User: How does a nanobody grip a surface that mixes charged loops, exposed strand backbone and hydrophobic side chains, when every polar group it buries must give up water? The target is a bacterial BrnT family toxin.

Target: MTFEWDENKDRLNQKNHDGISFGYAARVFLDSKRIEMLDENHSDESEERYNVIGCVERILFVVYTERGSDNIRIISARRATPKEEKLYYENYDIR

Starting nanobody: DVQLVESGGGLVQPGGSLRLSCAASGRTSSRYGMGWFRQAPGKEREFIGAIRWLSGKTYYALSEKGRFTISRDNSKNTLYLQMNSLRPEDTAVYYCAATNYLQLDNENFYQYWGQGTLVTVSS

This is the structural model for those sequences.
Amino acid sequence: MTFEWDENKDRLNQKNHDGISFGYAARVFLDSKRIEMLDENHSDESEERYNVIGCVERILFVVYTERGSDNIRIISARRATPKEEKLYYENYDIR
Amino acid sequence: DVQLVESGGGLVQPGGSLRLSCAASGRTSSRYGMGWFRQAPGKEREFIGAIRWLSGKTYYALSEKGRFTISRDNSKNTLYLQMNSLRPEDTAVYYCAATNYLQLDNENFYQYWGQGTLVTVSS
Repeated sequence: MTFEWDENKDRLNQKNHDGISFGYAARVFLDSKRIEMLDENHSDESEERYNVIGCVERILFVVYTERGSDNIRIISARRATPKEEKLYYENYDIR
Repeated sequence: DVQLVESGGGLVQPGGSLRLSCAASGRTSSRYGMGWFRQAPGKEREFIGAIRWLSGKTYYALSEKGRFTISRDNSKNTLYLQMNSLRPEDTAVYYCAATNYLQLDNENFYQYWGQGTLVTVSS
């Protein structure tokens, strides 16, 4: 599994989202309890966009797409909202 | 909502082949994946495999390697399960299911389920 991103978007993300870098956010993929889901509103036949909710010290919400079979392109990252945190913990209880 | 209807089940001899179909209708856009599960009498439902709908990438339970093949026809909104070299222990009700979550092997993440189709493998 490899990661890529736009360096300008990474800088803007840190500025706009509590200093969260995409390199830091990539660690959500180490969380075995993470929830990954299709972003129904921003996906189409040419590109599937996904949301991941996972814990890296705090619960994060990360938007990504796939570029090839093992390459993740990170689009944005932020702290999860209370609703998204609730979804994360409800999924934990299911397992 | 998504509605799923399985077909193609029936009686087949050991060593035979069977192809199951699952027609999807209703809201079909943005669906992440579809999967096949089965439940033998007196046993828990088990994962067979799944497909990511848009890309067509497939995932199989380790126990099902080599005999079963999952495919889909996007134009017909239909999922398939090709079963070869069938054995009596493959006798079960086979279910298709759909999910927006990426945890394709966990039945608790599947939101929509078909009614099931019975496959009987017997002499």

Expert: It has to replace that water with suitable partners while fitting the surface's shape. All structures and shifts in binding described here are computed, not measured. Each step is compared with the template, the best design so far. Numbering is sequential along each chain, with no antibody scheme.

User: Could L54G, in the binder's CDR2, boost affinity for the target?

Expert: No, predicted binding stays about level. Leu54 rests against the target's Glu45 and Glu48, while glycine makes no lasting contact. That suggests leucine gains little from these acidic neighbours. The template stays.

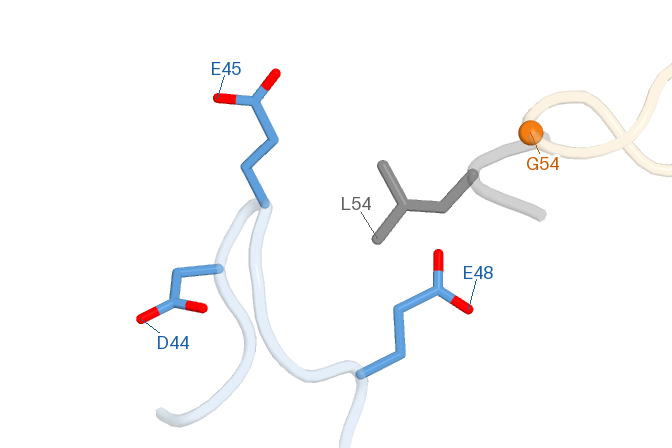
L54G beside target Asp44, Glu45 and Glu48, with the old side chain gray, the new orange and target residues blue. Here and below, any dashes link polar atoms that lie close in one sampled model; the text goes by what most predictions agree on, which may be fewer bonds.

User: What's the likely effect of R27L, in CDR1?

Expert: A predicted loss in binding, so Arg27 stays. It only grazes the target's Glu40, yet the leucine variant cannot be placed reliably. Longer-range charge attraction may matter, but so light a contact explains little.

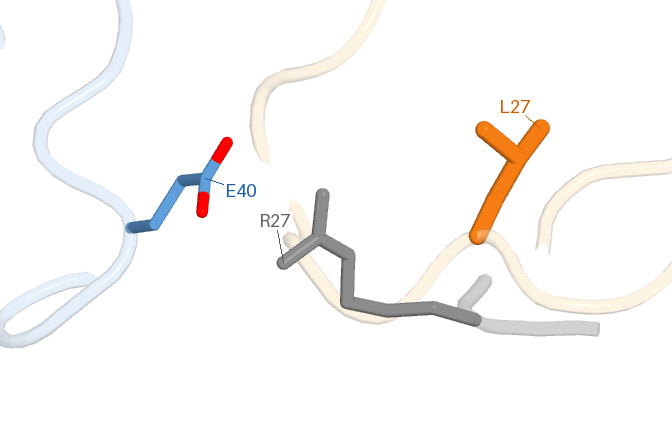
R27L laid onto the template's pose, near target Glu40.

User: Is binding diminished in the R52S variant?

Expert: Yes, it is predicted to be diminished. Arg52 in CDR2 forms salt bridges with the target's Glu48 and Glu66 and a hydrogen bond to its Tyr50. Serine has neither the charge nor the reach, which probably explains why no dependable pose emerges. Arg52 stays.

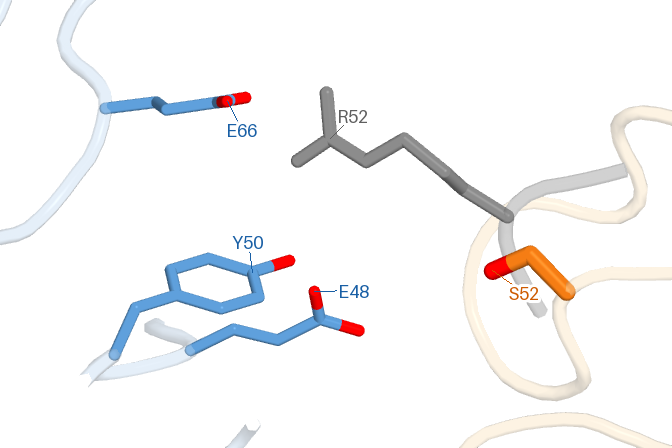
R52S with target Glu48, Tyr50 and Glu66.

User: True or false: the R52F variant would outperform the template.

Expert: False, it is expected to underperform by a wide margin, and its placement is uncertain. Phenylalanine cannot make arginine's salt bridges or hydrogen bond either, and a bulky nonpolar ring beside carboxylates may add a further cost. The change is dropped.

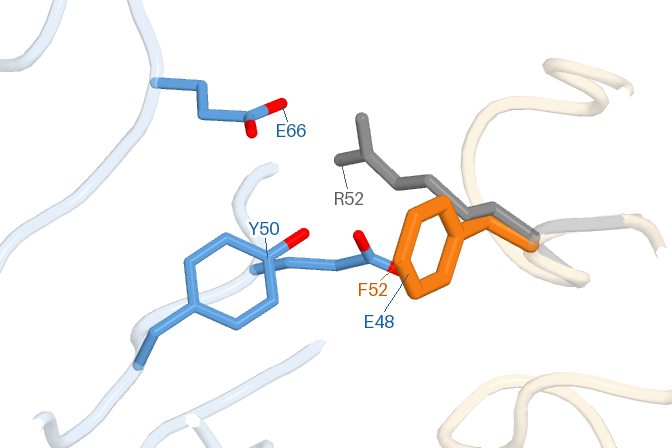
R52F laid onto the template's pose, with target Glu48, Tyr50 and Glu66.

User: Say what S30R with Y32F, both in CDR1, does to the interaction.

Expert: Nothing notable; the modelled interaction holds. Arg30 touches the target's Glu40 as serine did, adding a backbone hydrogen bond but no salt bridge. Phe32 keeps tyrosine's contacts with target Leu38 and Tyr50, hinting that the ring matters more than the hydroxyl. Neither change is kept.

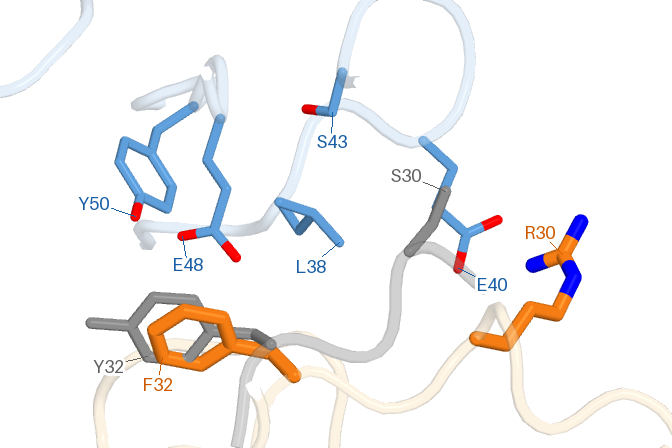
S30R and Y32F with target Leu38, Glu40 and Tyr50.

User: Could you estimate whether Y32K strengthens, weakens or preserves binding?

Expert: It weakens it greatly, by this prediction. Tyr32 lies against the target's Leu38 and Tyr50, and with lysine no convincing pose remains. A flexible, charged chain is probably a poor substitute for a ring on that nonpolar patch, despite the acids nearby. Tyr32 stays.

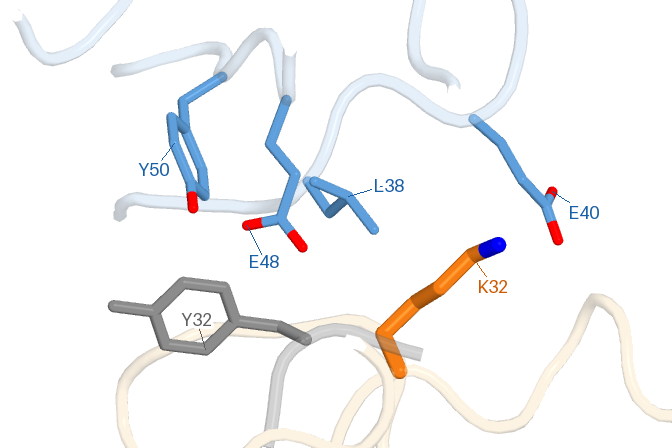
Y32K with target Leu38, Glu40, Glu48 and Tyr50.

User: Could L102V, in CDR3, boost affinity?

Expert: No, computed binding stays about level. Valine keeps leucine's backbone hydrogen bond with target Glu36 and its packing against that residue, Met37 and Tyr50. The binder's Asn100 loses a hydrogen bond to target Glu40, apparently at little cost. The template keeps Leu102.

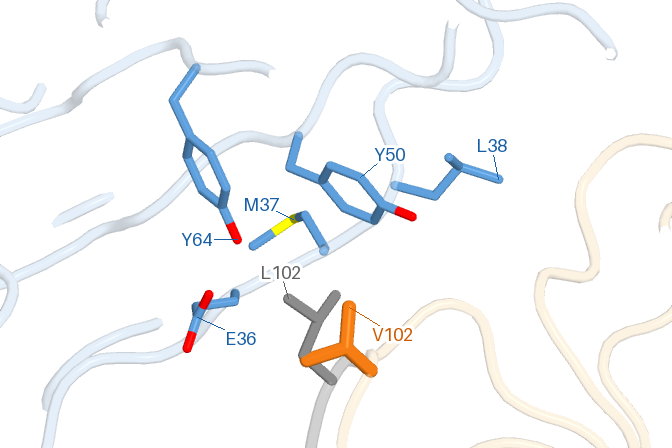
L102V with target Glu36, Met37 and Tyr50.

User: What's the likely effect of L54Y together with Y101M?

Expert: A large predicted loss. In the template, Leu54 meets target Glu45 and Glu48, and Tyr101 in CDR3 covers target Ile35 and Met37. The variant has no trustworthy pose. Either added bulk at 54 or the missing ring at 101 could be responsible, and both changes are dropped.

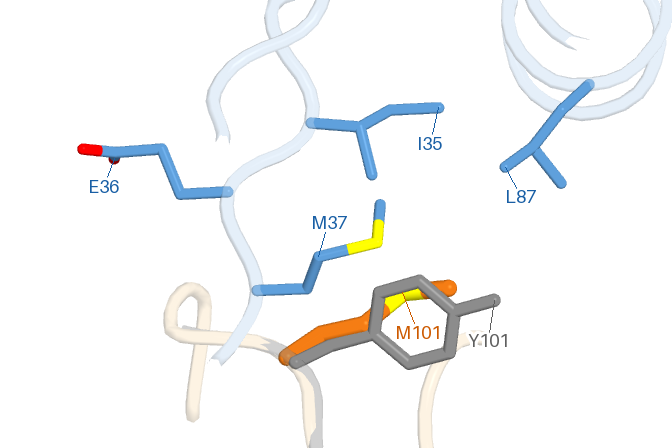
Y101M with target Ile35, Met37 and Leu87.

User: Is binding diminished in the L54R variant?

Expert: No, predicted binding is enhanced. Arginine keeps leucine's packing, forms a salt bridge with target Glu48 and hydrogen-bonds to the backbone of target Asp44 and Glu45. A long, positive donor seems to suit this acidic loop. Elsewhere, the binder's Asn100 gains packing against target Leu38, while its Gln103 loses a hydrogen bond to the backbone of target Arg34. This becomes the template.

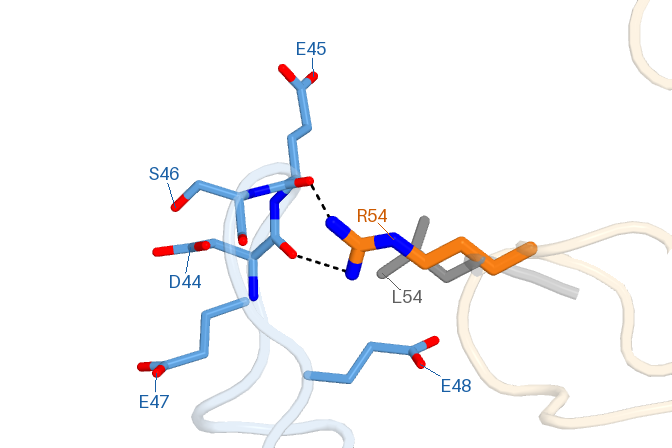
L54R with target residues Asp44 through Glu48.

User: True or false: Q103Y, in CDR3, would outperform this template.

Expert: True, it is expected to. Gln103 now only brushes the target. Tyrosine hydrogen-bonds to the backbone of target Arg34 and Glu36 and lies against target Ile35 and Arg95, plausibly filling space that glutamine leaves open. The binder's Asn106 and Phe109 also gain contacts with target Ile94. Q103Y is carried forward.

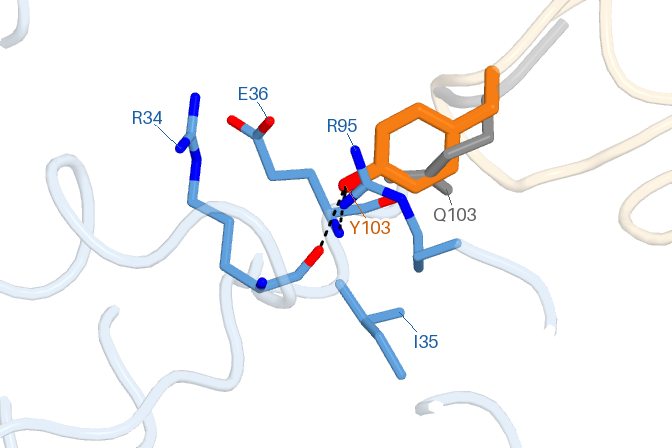
Q103Y with target Arg34, Ile35, Glu36 and Arg95.

User: Say what Y103T does to the interaction.

Expert: It loosens the modelled interaction. Threonine gives up tyrosine's hydrogen bonds and scarcely reaches target Arg95, so a hydroxyl on a short side chain appears insufficient. The binder's Tyr32 regains contact with target Leu38 without making up the difference. Tyr103 stays.

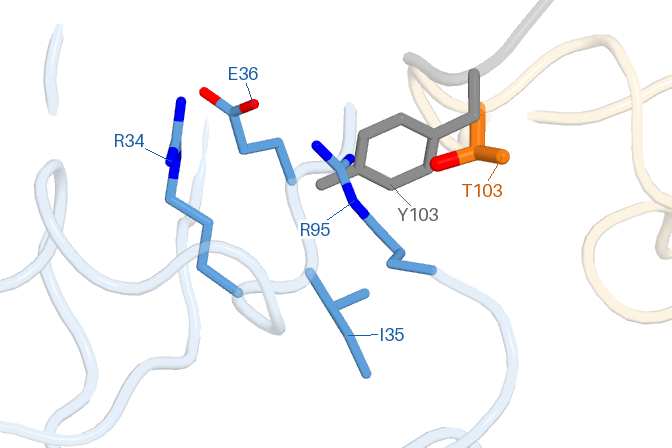
Y103T with target Arg34, Ile35, Glu36 and Arg95.

User: What is your best estimate for Y32F with G33A, in CDR1: is binding strengthened, weakened or preserved?

Expert: Weakened, by this prediction. Phe32 keeps tyrosine's contact with target Tyr50 and adds one with Leu38, while neither glycine nor alanine at 33 steadily touches the target. The binder's Asn100 loses a hydrogen bond to the backbone of target Leu38. Since Y32F is tolerated alongside S30R, alanine may be disturbing the loops, but neither change is tested alone. Both are dropped.

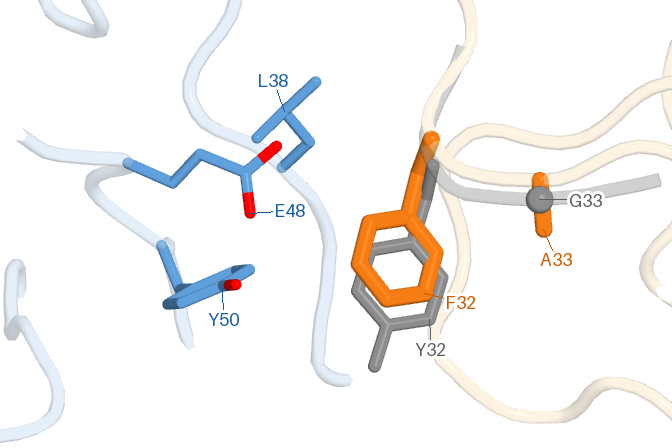
Y32F and G33A with target Leu38, Glu48 and Tyr50.

User: Could N100S, in CDR3, boost affinity?

Expert: Yes, it is predicted to boost binding. Serine keeps the backbone-to-backbone hydrogen bond with target Leu38 but sheds asparagine's other contacts with that residue and Glu40. The binder's Ser29 now hydrogen-bonds to target Glu40, and its Tyr103 gains a hydrogen bond to target Glu36. A smaller residue may let its neighbours settle closer. N100S joins the template.

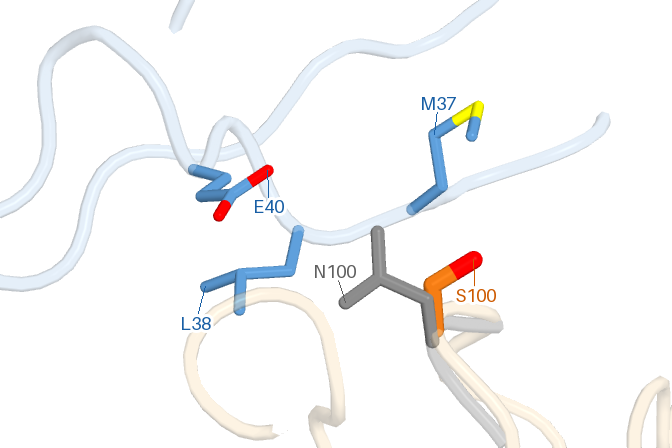
N100S with target Met37, Leu38 and Glu40.

User: What's the likely effect of R31I, in CDR1, with Y101F, in CDR3?

Expert: A predicted gain, and both are kept. Ile31 skims target Leu38 as arginine did, and Phe101 covers target Ile35 and Met37 as tyrosine did. Removing a hydroxyl from a nonpolar patch could help, but the contacts do not explain the gain, and neither change can take the credit alone.

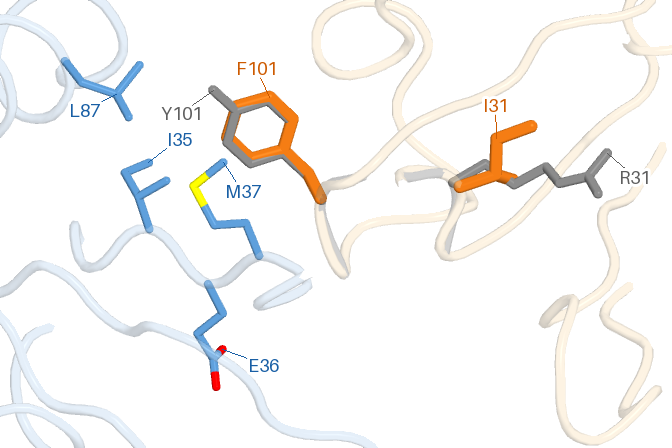
R31I and Y101F with target Ile35, Met37 and Leu87.

User: Is binding diminished if this template takes Y103Q?

Expert: Yes, computed binding is diminished. Tyrosine's hydrogen bonds and packing across target Arg34, Ile35, Glu36 and Arg95 give way to glancing contact with the first three. The ring and hydroxyl together seem to matter in this setting too, and Tyr103 stays.

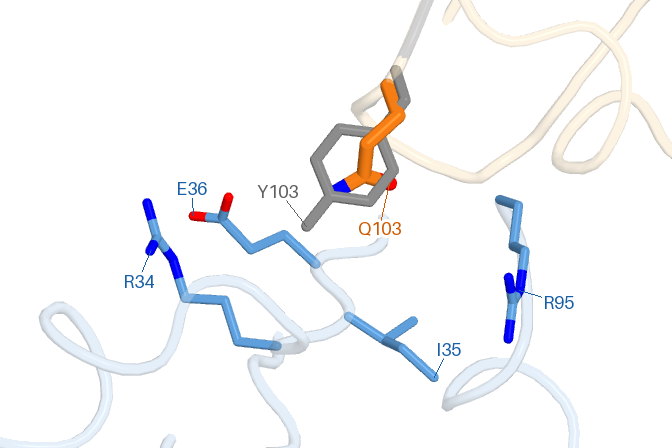
Y103Q with target Arg34, Ile35, Glu36 and Arg95.

User: True or false: N108F, in CDR3, would outperform the template.

Expert: False, the two are expected to roughly tie. Asn108 sits against target Ile94, whereas phenylalanine hardly meets it, so the extra hydrophobic surface apparently goes unused. The template stays.

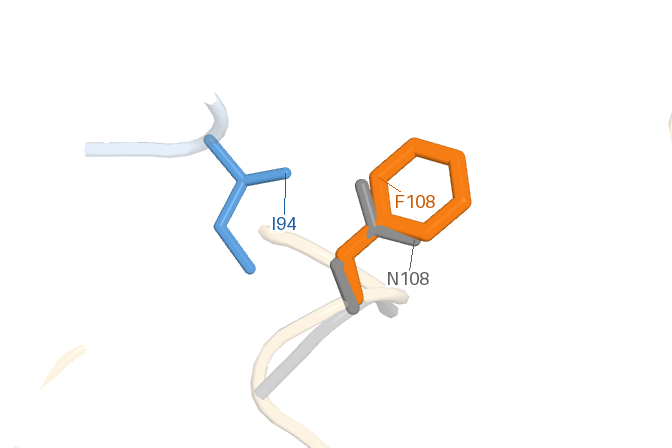
N108F with target Ile94.

User: Which design comes out best overall?

Expert: The one carrying R31I, L54R, N100S, Y101F and Q103Y. It is predicted to bind far better than the start, with a confidently modelled interface.

Its sequence: DVQLVESGGGLVQPGGSLRLSCAASGRTSSIYGMGWFRQAPGKEREFIGAIRWRSGKTYYALSEKGRFTISRDNSKNTLYLQMNSLRPEDTAVYYCAATSFLYLDNENFYQYWGQGTLVTVSS

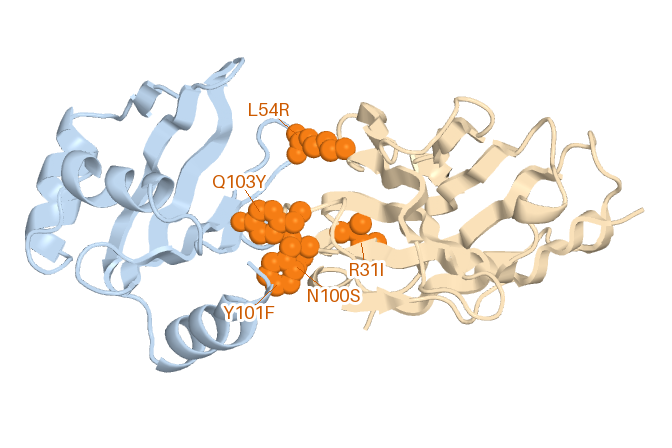
The whole final complex, with the target pale blue, the binder pale orange and side chains that differ from the start as orange spheres.

User: What does this target want from a binder?

Expert: The predictions favor arginines at binder positions 52 and 54, the first pairing with target Glu48 and Glu66, the second bonding to the acidic loop's backbone. In CDR1, Arg27 and Ser29 engage target Glu40, and an aromatic ring at 32 meets target Tyr50.

In CDR3, they favor backbone pairing with the target's strand through a small serine at 100 and leucine or valine at 102. Between these, a ring at 101 covers target Ile35 and Met37. Tyrosine at 103 supplies both packing and hydrogen bonds, while Asn108 and Phe109 rest against target Ile94.

They argue against the uncharged replacements tried for the binder's Arg27 and Arg52, lysine at 32, and threonine or glutamine at 103. The pairs L54Y with Y101M and Y32F with G33A are also disfavored, though the cost cannot be assigned to either member of each pair.